Student: How does a nanobody grip a site where nonpolar leucines and prolines sit among exposed backbone groups and charged side chains?

The target is a TTHB210-like domain-containing protein from Alphaproteobacteria: MKKALSLASALLASVSLTAFAGSADKSIVKSPPASPYQQVSKLVPLPDFLPGMGQLFVDPATLPAGPFLAYDHDKKLVSTIYMVPLKDINPDNSFDNLSAPGGNVDHVDVYYNAGHPGVGEPHAHIVMWHIPADKESRVAK

The starting nanobody, numbered sequentially rather than by an antibody scheme, is: QVQLVESGGGLVQVGGSLRLSCVVSGSVDDILLMGWYRQAPGKRREMVADIFDNGVINYAGSVKGRFTISRDNAKKTSYLQMNNVKPEDTGVYYCRLLAYSNYWGQGTQVTVSS

Structure prediction before any mutation:
């Protein structure tokens, strides 16, 4: 009568692929992004470049909410923006699974807008910046 | 109050044609776009066509060349002309109006039979 069998520990390395809000889609990292995105100034009466935001693109099928892709003067993606009507923020509604197609999000700004061409009713801008806050000057003017 | 009412859905044979209509009732200002969306069972609602106030028109790739969106402002009506229909065009078709707010119709069933 002999011997405990040593259990060989097979370490299953479960490589969890990190589900990631970190990978940017290469088709959008420089303007113009691929279809179905279209330039906002070609759809509504807004300037081609909006100081504080950049050059905006949207898939028209996602209006009014977006996402909107914002680019700096060097045609580099700087933020992903959602425009959420305030009336839609209520107990009977939620905005779930909002994508960040620009990849890694450095920080988020949320602010009020009373309305503009494209989103005429009061809404929140939810700005997911893909760059550090001290680089937002890239779209300041 | 703004309402959108679709009509013209029904059964159509493969290769056939249908014309969908959407009538807007009530007062609405500053229309940005009118559009048509569809949903097949078990699938997400997808854009079929839209037309912007400035005349920009978009089609889903799967319907381009077969479907035509148009609008009659006097009648407050949009149309979707569906030609050369395919089995994959089967679904509930929804009218959309984006103005101050986003409005949807209740939908009309289109069934393409072989």
């Amino acid at each position: 009568m002999k011997k405990a069998l040593s259990l060989a520990s097979a370490l299953l390395a479960s490589v969890s692929l990190t589900a990631f809000a970190g990978s940017a889609d290469k088709s959008i990292v420089k303007s113009p992004p691929a279809s179905p995105y279209q330039q906002v100034s070609k759809l509504v009466p807004l300037p081609d470049f909006l100081p504080g935001m950049g050059q905006l693109f949207v898939d028209p099928a996602t209006l009014p909410a977006g996402p909107f892709l914002a680019y700096d003067h060097d045609k580099k993606l700087v933020s992903t923006i959602y425009m959420v009507p305030l009336k839609d923020i209520n107990p009977d509604n939620s905005f779930d699974n909002l994508s960040a197609p620009g990849g890694n999000v450095d920080h988020v700004d949320v602010y009020y807008n009373a309305g503009h061409p494209g989103v005429g009713e009061p809404h929140a801008h939810i700005v997911m910046w893909h760059i550090p806050a001290d680089k937002e000057s890239r779209v300041a003017k | 109050q703004v309402q959108l009412v679709e009509s013209g859905g029904g059964l159509v044979q493969v290769g056939g044609s249908l014309r969908l209509s959407c009538v807007v009732s009530g007062s609405v200002d500053d229309i940005l776009l009118m559009g048509w969306y569809r949903q097949a069972p078990g699938k997400r609602r997808e854009m079929v066509a839209d037309i912007f106030d400035n005349g920009v028109i978009n089609y889903a790739g799967s319907v381009k060349g077969r479907f035509t969106i148009s609008r009659d402002n006097a009648k407050k009506t949009s149309y979707l002309q569906m030609n050369n229909v395919k089995p994959e065009d089967t679904g509930v078709y929804y009218c959309r109006l984006l103005a101050y707010s986003n409005y949807w119709g209740q939908g009309t069933q289109v069934t393409v039979s072989s």

Tutor: It has to cover the nonpolar surface while giving nearby polar groups hydrogen-bond partners. All structures and effects of sequence changes here are inferred by computation, not measured. Each design is compared with the incumbent, the best so far.

Student: What does L32→T do in the binder's CDR1?

Tutor: Predicted affinity rises, and this becomes the incumbent. Leucine packs against target V44, whereas the smaller, more polar threonine only grazes V44 and G118. The contacts don't explain the gain.

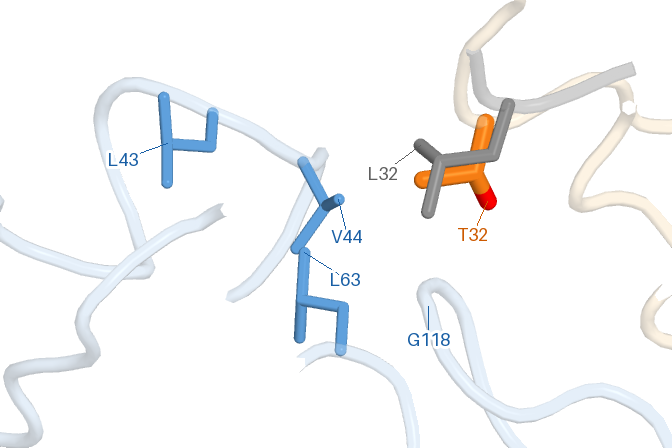
L32→T near target L43, V44, L63 and G118, with the old side chain gray, the new one orange and the target blue. These views use one predicted model apiece and draw its polar contacts as dashes; the discussion ignores those that don't recur across predictions.

Student: And N102→Y in CDR3?

Tutor: The calculation strongly disfavors it. Asparagine only brushes target P64 and E121, and with tyrosine no reliable binding arrangement emerges. The ring may be hard to accommodate in this version of the loop.

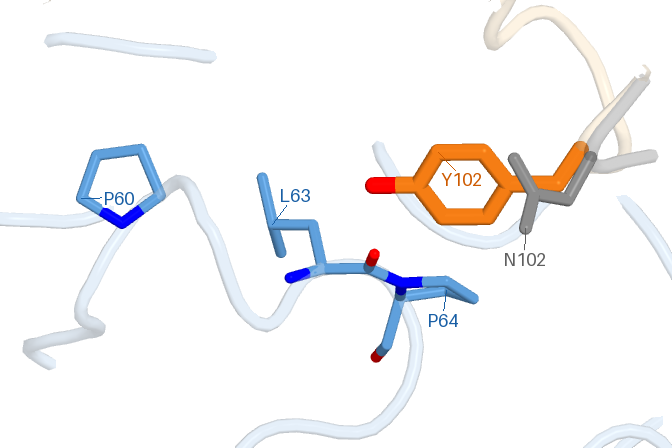
N102→Y overlaid on the earlier pose, near target P60, L63 and P64.

Student: What about F52→W + Y100→Q + S101→P?

Tutor: Predicted affinity falls sharply, leaving the pose uncertain. In the incumbent, CDR2's F52 rests on target L43, P60 and L63, while CDR3's Y100 lies against G120 and E121, and S101 hydrogen-bonds to E121. Tryptophan adds bulk, glutamine removes a ring and proline cannot donate a hydrogen bond, so any could be responsible.

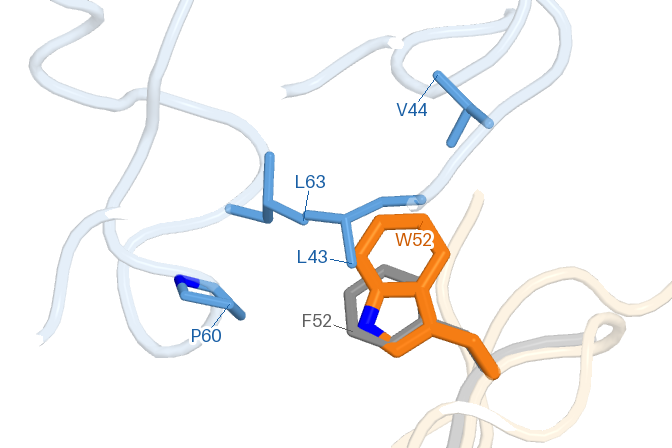
F52→W overlaid on the earlier pose, near target L43, V44, P60 and L63.

Student: How does F52→L + N58→F fare?

Tutor: It is heavily disfavored, with no dependable pose. Leucine may cover the nonpolar patch less well, and phenylalanine cannot replace the hydrogen bond from CDR2's N58 to target Q38.

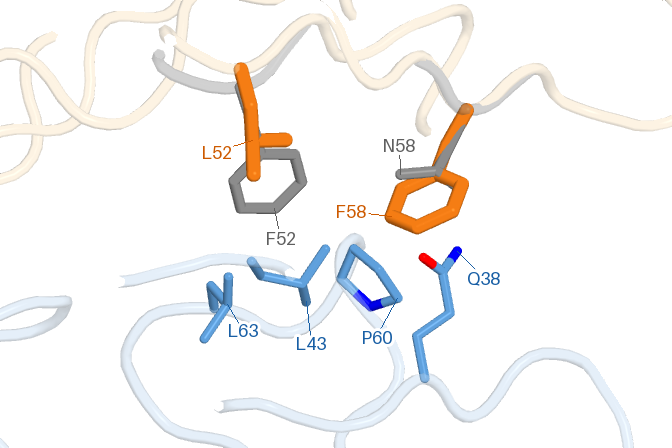
F52→L + N58→F overlaid on the earlier pose, near target Q38, L43, P60 and L63.

Student: And F52→H + V56→I + N102→R?

Tutor: Predicted affinity drops steeply, and the placement is unclear. Binder F52 and V56 both lean on target L43, so a more polar ring and a larger neighbor could disturb that packing. The arginine's share is unknown.

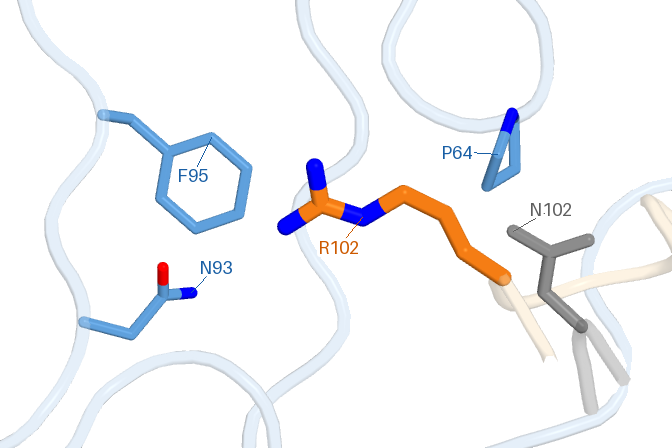
N102→R with target P64, N93 and F95.

Student: What comes of T32→F + Y100→E?

Tutor: The calculation strongly disfavors the pair and settles on no clear pose. Phenylalanine adds bulk where threonine scarcely meets the target, and glutamate replaces the ring beside target E121 with a potentially repulsive charge.

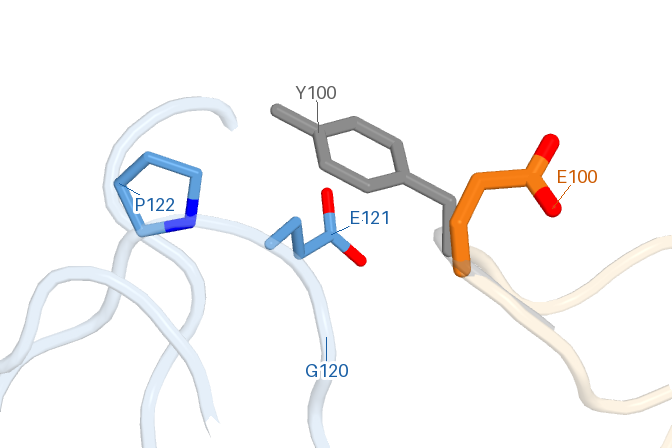
Y100→E with target G120, E121 and P122.

Student: What about D50→L + S101→Y?

Tutor: Predicted affinity rises sharply, and both swaps enter the incumbent. In CDR2, aspartate hardly reaches target P60 and A61, while leucine packs onto P60, a sensible match for proline's nonpolar ring. Tyrosine trades serine's hydrogen bond to target E121 for packing against K87 and E121. Either swap or both could supply the gain.

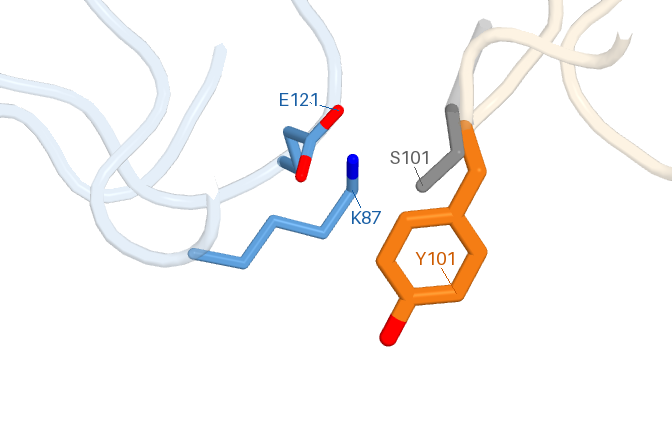
S101→Y with target K87 and E121.

Student: And T32→L + L50→D + Y100→E?

Tutor: This is strongly disfavored, with no trustworthy pose. It undoes two accepted swaps, giving up the leucine on target P60, and again puts an acid near target E121.

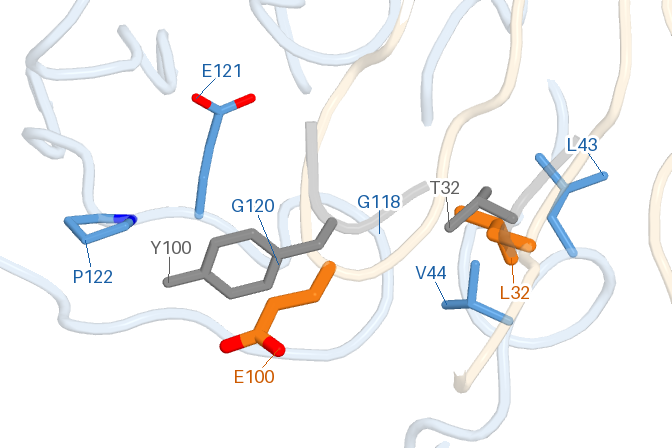
Y100→E + T32→L with target L43, V44, G118, G120, E121 and P122.

Student: How about N54→P + Y100→D + Y101→S?

Tutor: Predicted affinity falls a long way, and the pose is unresolved. CDR2's N54 hydrogen-bonds to the backbone of target K42, which proline's side chain cannot do. Both tyrosines that pack on target E121 also go, one for a like charge.

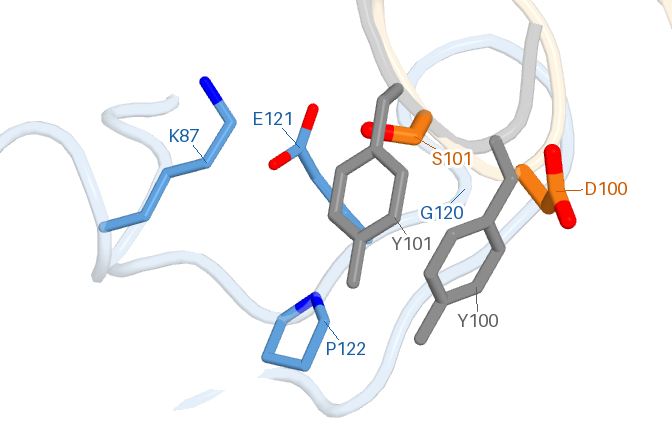
Y100→D + Y101→S with target K87, G120, E121 and P122.

Student: What does L33→R + L50→W do?

Tutor: The calculation weighs heavily against it and offers no firm pose. CDR1's L33 lightly touches target L63, and L50 sits on target P60. A charge or a bulky double ring may fit poorly in these nonpolar surroundings.

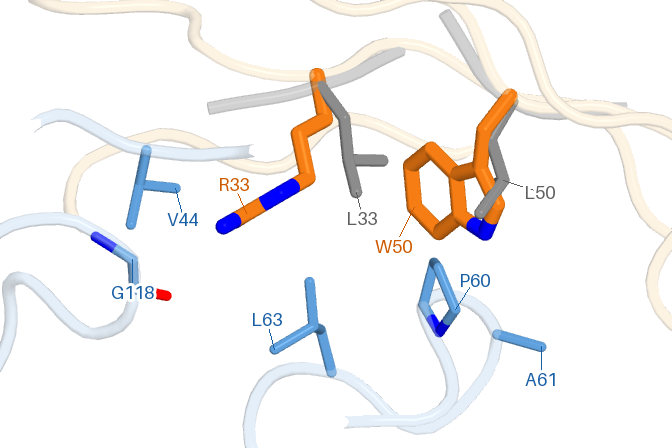
L33→R + L50→W overlaid on the earlier pose, near target V44, P60, A61, L63 and G118.

Student: And N54→T + R96→S?

Tutor: Predicted affinity plunges, with the arrangement left in doubt. Binder N54 and CDR3's R96 hydrogen-bond to the target backbone at K42 and L63, respectively. The shorter replacements may not reach.

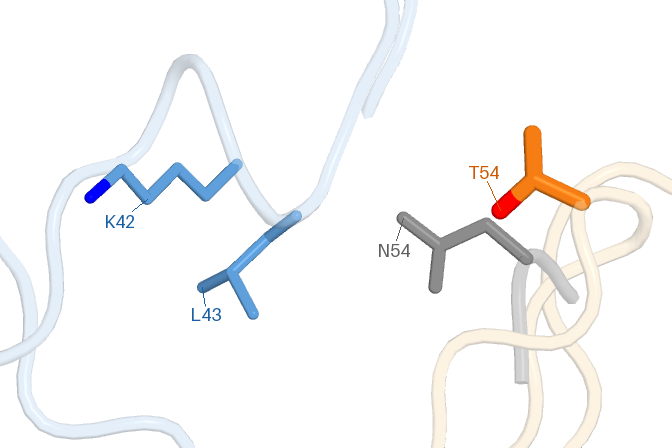
N54→T with target K42 and L43.

Student: What about T32→Y + L98→F + Y100→E?

Tutor: It is strongly disfavored. Y32 reaches target P117, and CDR3's F98 packs on L63 and P64 as leucine does. E100 keeps the backbone-to-backbone hydrogen bond with target E121 but loses tyrosine's packing. Binder N102 gains a backbone hydrogen bond to E121, yet framework Y37 loses its bond to target A61's backbone, and Y101 leaves target K87. These losses plausibly outweigh the additions.

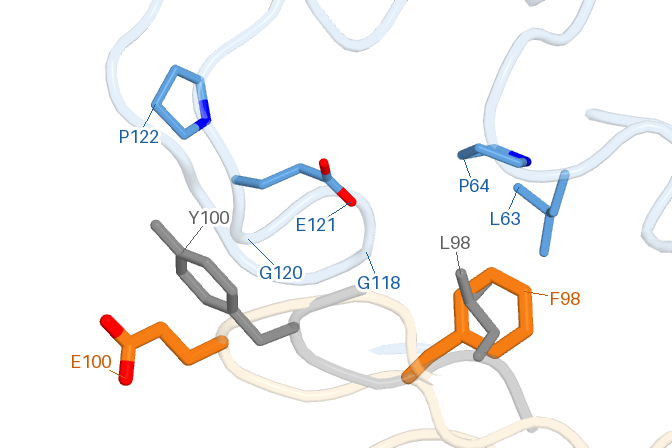
Y100→E + L98→F with target L63, P64, G118, G120, E121 and P122.

Student: And L33→E + N58→Q + L98→F?

Tutor: Predicted affinity falls markedly, without a credible pose. Glutamate brings charge near target L63, glutamine lengthens a side chain that meets Q38 and P60, and phenylalanine enlarges one resting on L63 and P64. Their effects can't be separated.

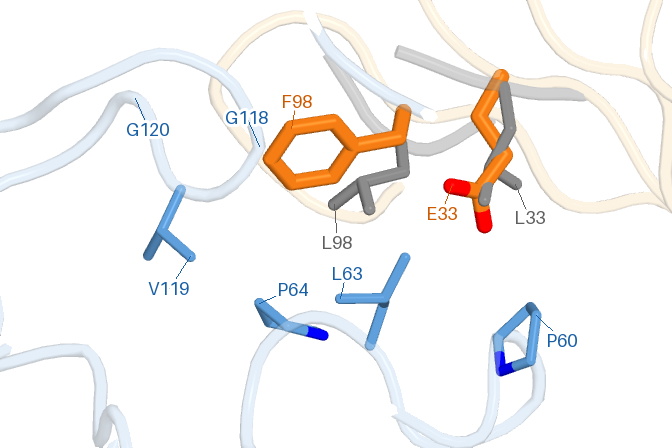
L98→F + L33→E overlaid on the earlier pose, near target P60, L63, P64, G118, V119 and G120.

Student: How does T32→Y + R96→I fare?

Tutor: The calculation strongly disfavors it, and the pose is undetermined. Isoleucine's side chain cannot make arginine's hydrogen bond to target L63's backbone, and tyrosine may crowd the area around target V44.

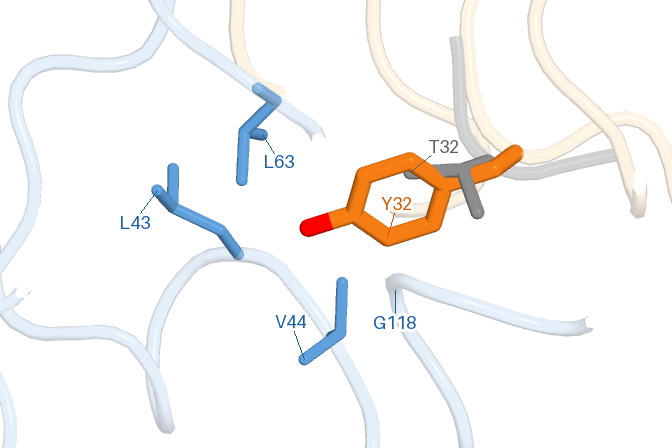
T32→Y overlaid on the earlier pose, near target L43, V44, L63 and G118.

Student: What about R96→K + Y101→T + N102→Y?

Tutor: Predicted affinity rises, making this the incumbent. Lysine keeps the bond to target L63's backbone, and threonine exchanges tyrosine's packing for a hydrogen bond to E121. Unlike the lightly engaged asparagine, Y102 packs on target P64 and D88 and hydrogen-bonds to K87 and D88. Binder L98 loses its packing on L63. Since N102→Y alone is disfavored in an earlier incumbent, its fit probably depends on the residues now at 50, 96 or 101.

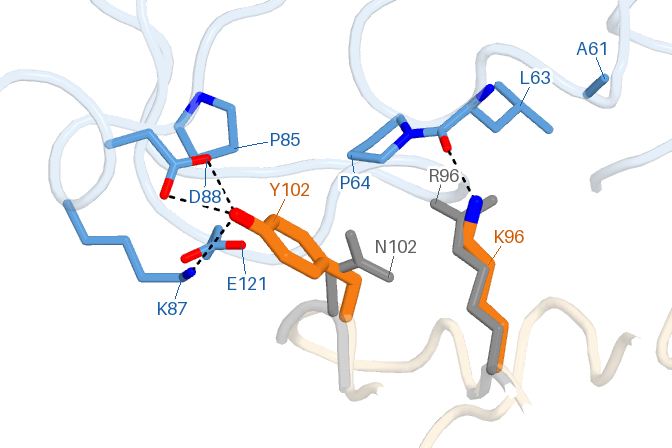
N102→Y + R96→K with target A61, L63, P64, P85, K87, D88 and E121.

Student: And F52→L + T101→L?

Tutor: This is heavily disfavored, with no convincing pose. It removes both the ring on target L43, P60 and L63 and the hydroxyl that bonds to E121.

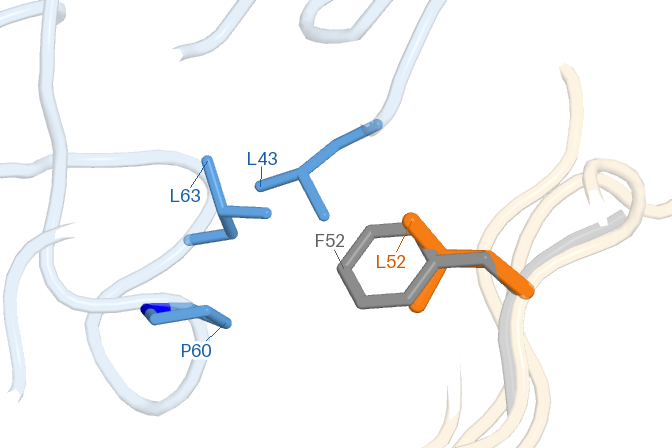
F52→L overlaid on the earlier pose, near target L43, P60 and L63.

Student: Which design comes out best overall?

Tutor: The one carrying L32→T + D50→L + R96→K + S101→T + N102→Y. Its modelled interface is confident, and its predicted affinity is far above the starting design's.

Its sequence is: QVQLVESGGGLVQVGGSLRLSCVVSGSVDDITLMGWYRQAPGKRREMVALIFDNGVINYAGSVKGRFTISRDNAKKTSYLQMNNVKPEDTGVYYCKLLAYTYYWGQGTQVTVSS

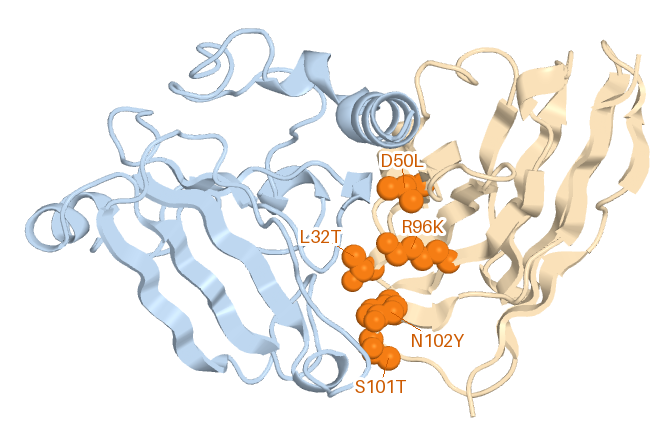
The final complex, with the target pale blue, the binder pale orange and side chains that differ from the start as orange spheres.

Student: So what does this target want from a binder?

Tutor: The predictions favor nonpolar cover for target L43, P60, A61, L63 and P64, supplied by binder M47, L50, F52, V56 and L98. Around that, they favor hydrogen-bonding side chains: Y37, N54 and a long basic residue at 96 for the target's backbone, and N58 for its Q38. In CDR3, Y100 lies along target G120 and E121, T101 bonds to E121, and Y102, given suitable neighbors, engages K87 and D88. At 32, threonine is preferred to leucine.

The predictions discourage replacing F52 or Y100, especially with an acid at 100, as well as rings at 32, charges at 33 and losing the hydrogen bonds at 54 or 96. Those swaps all come with others, so these warnings rest on patterns rather than isolated effects.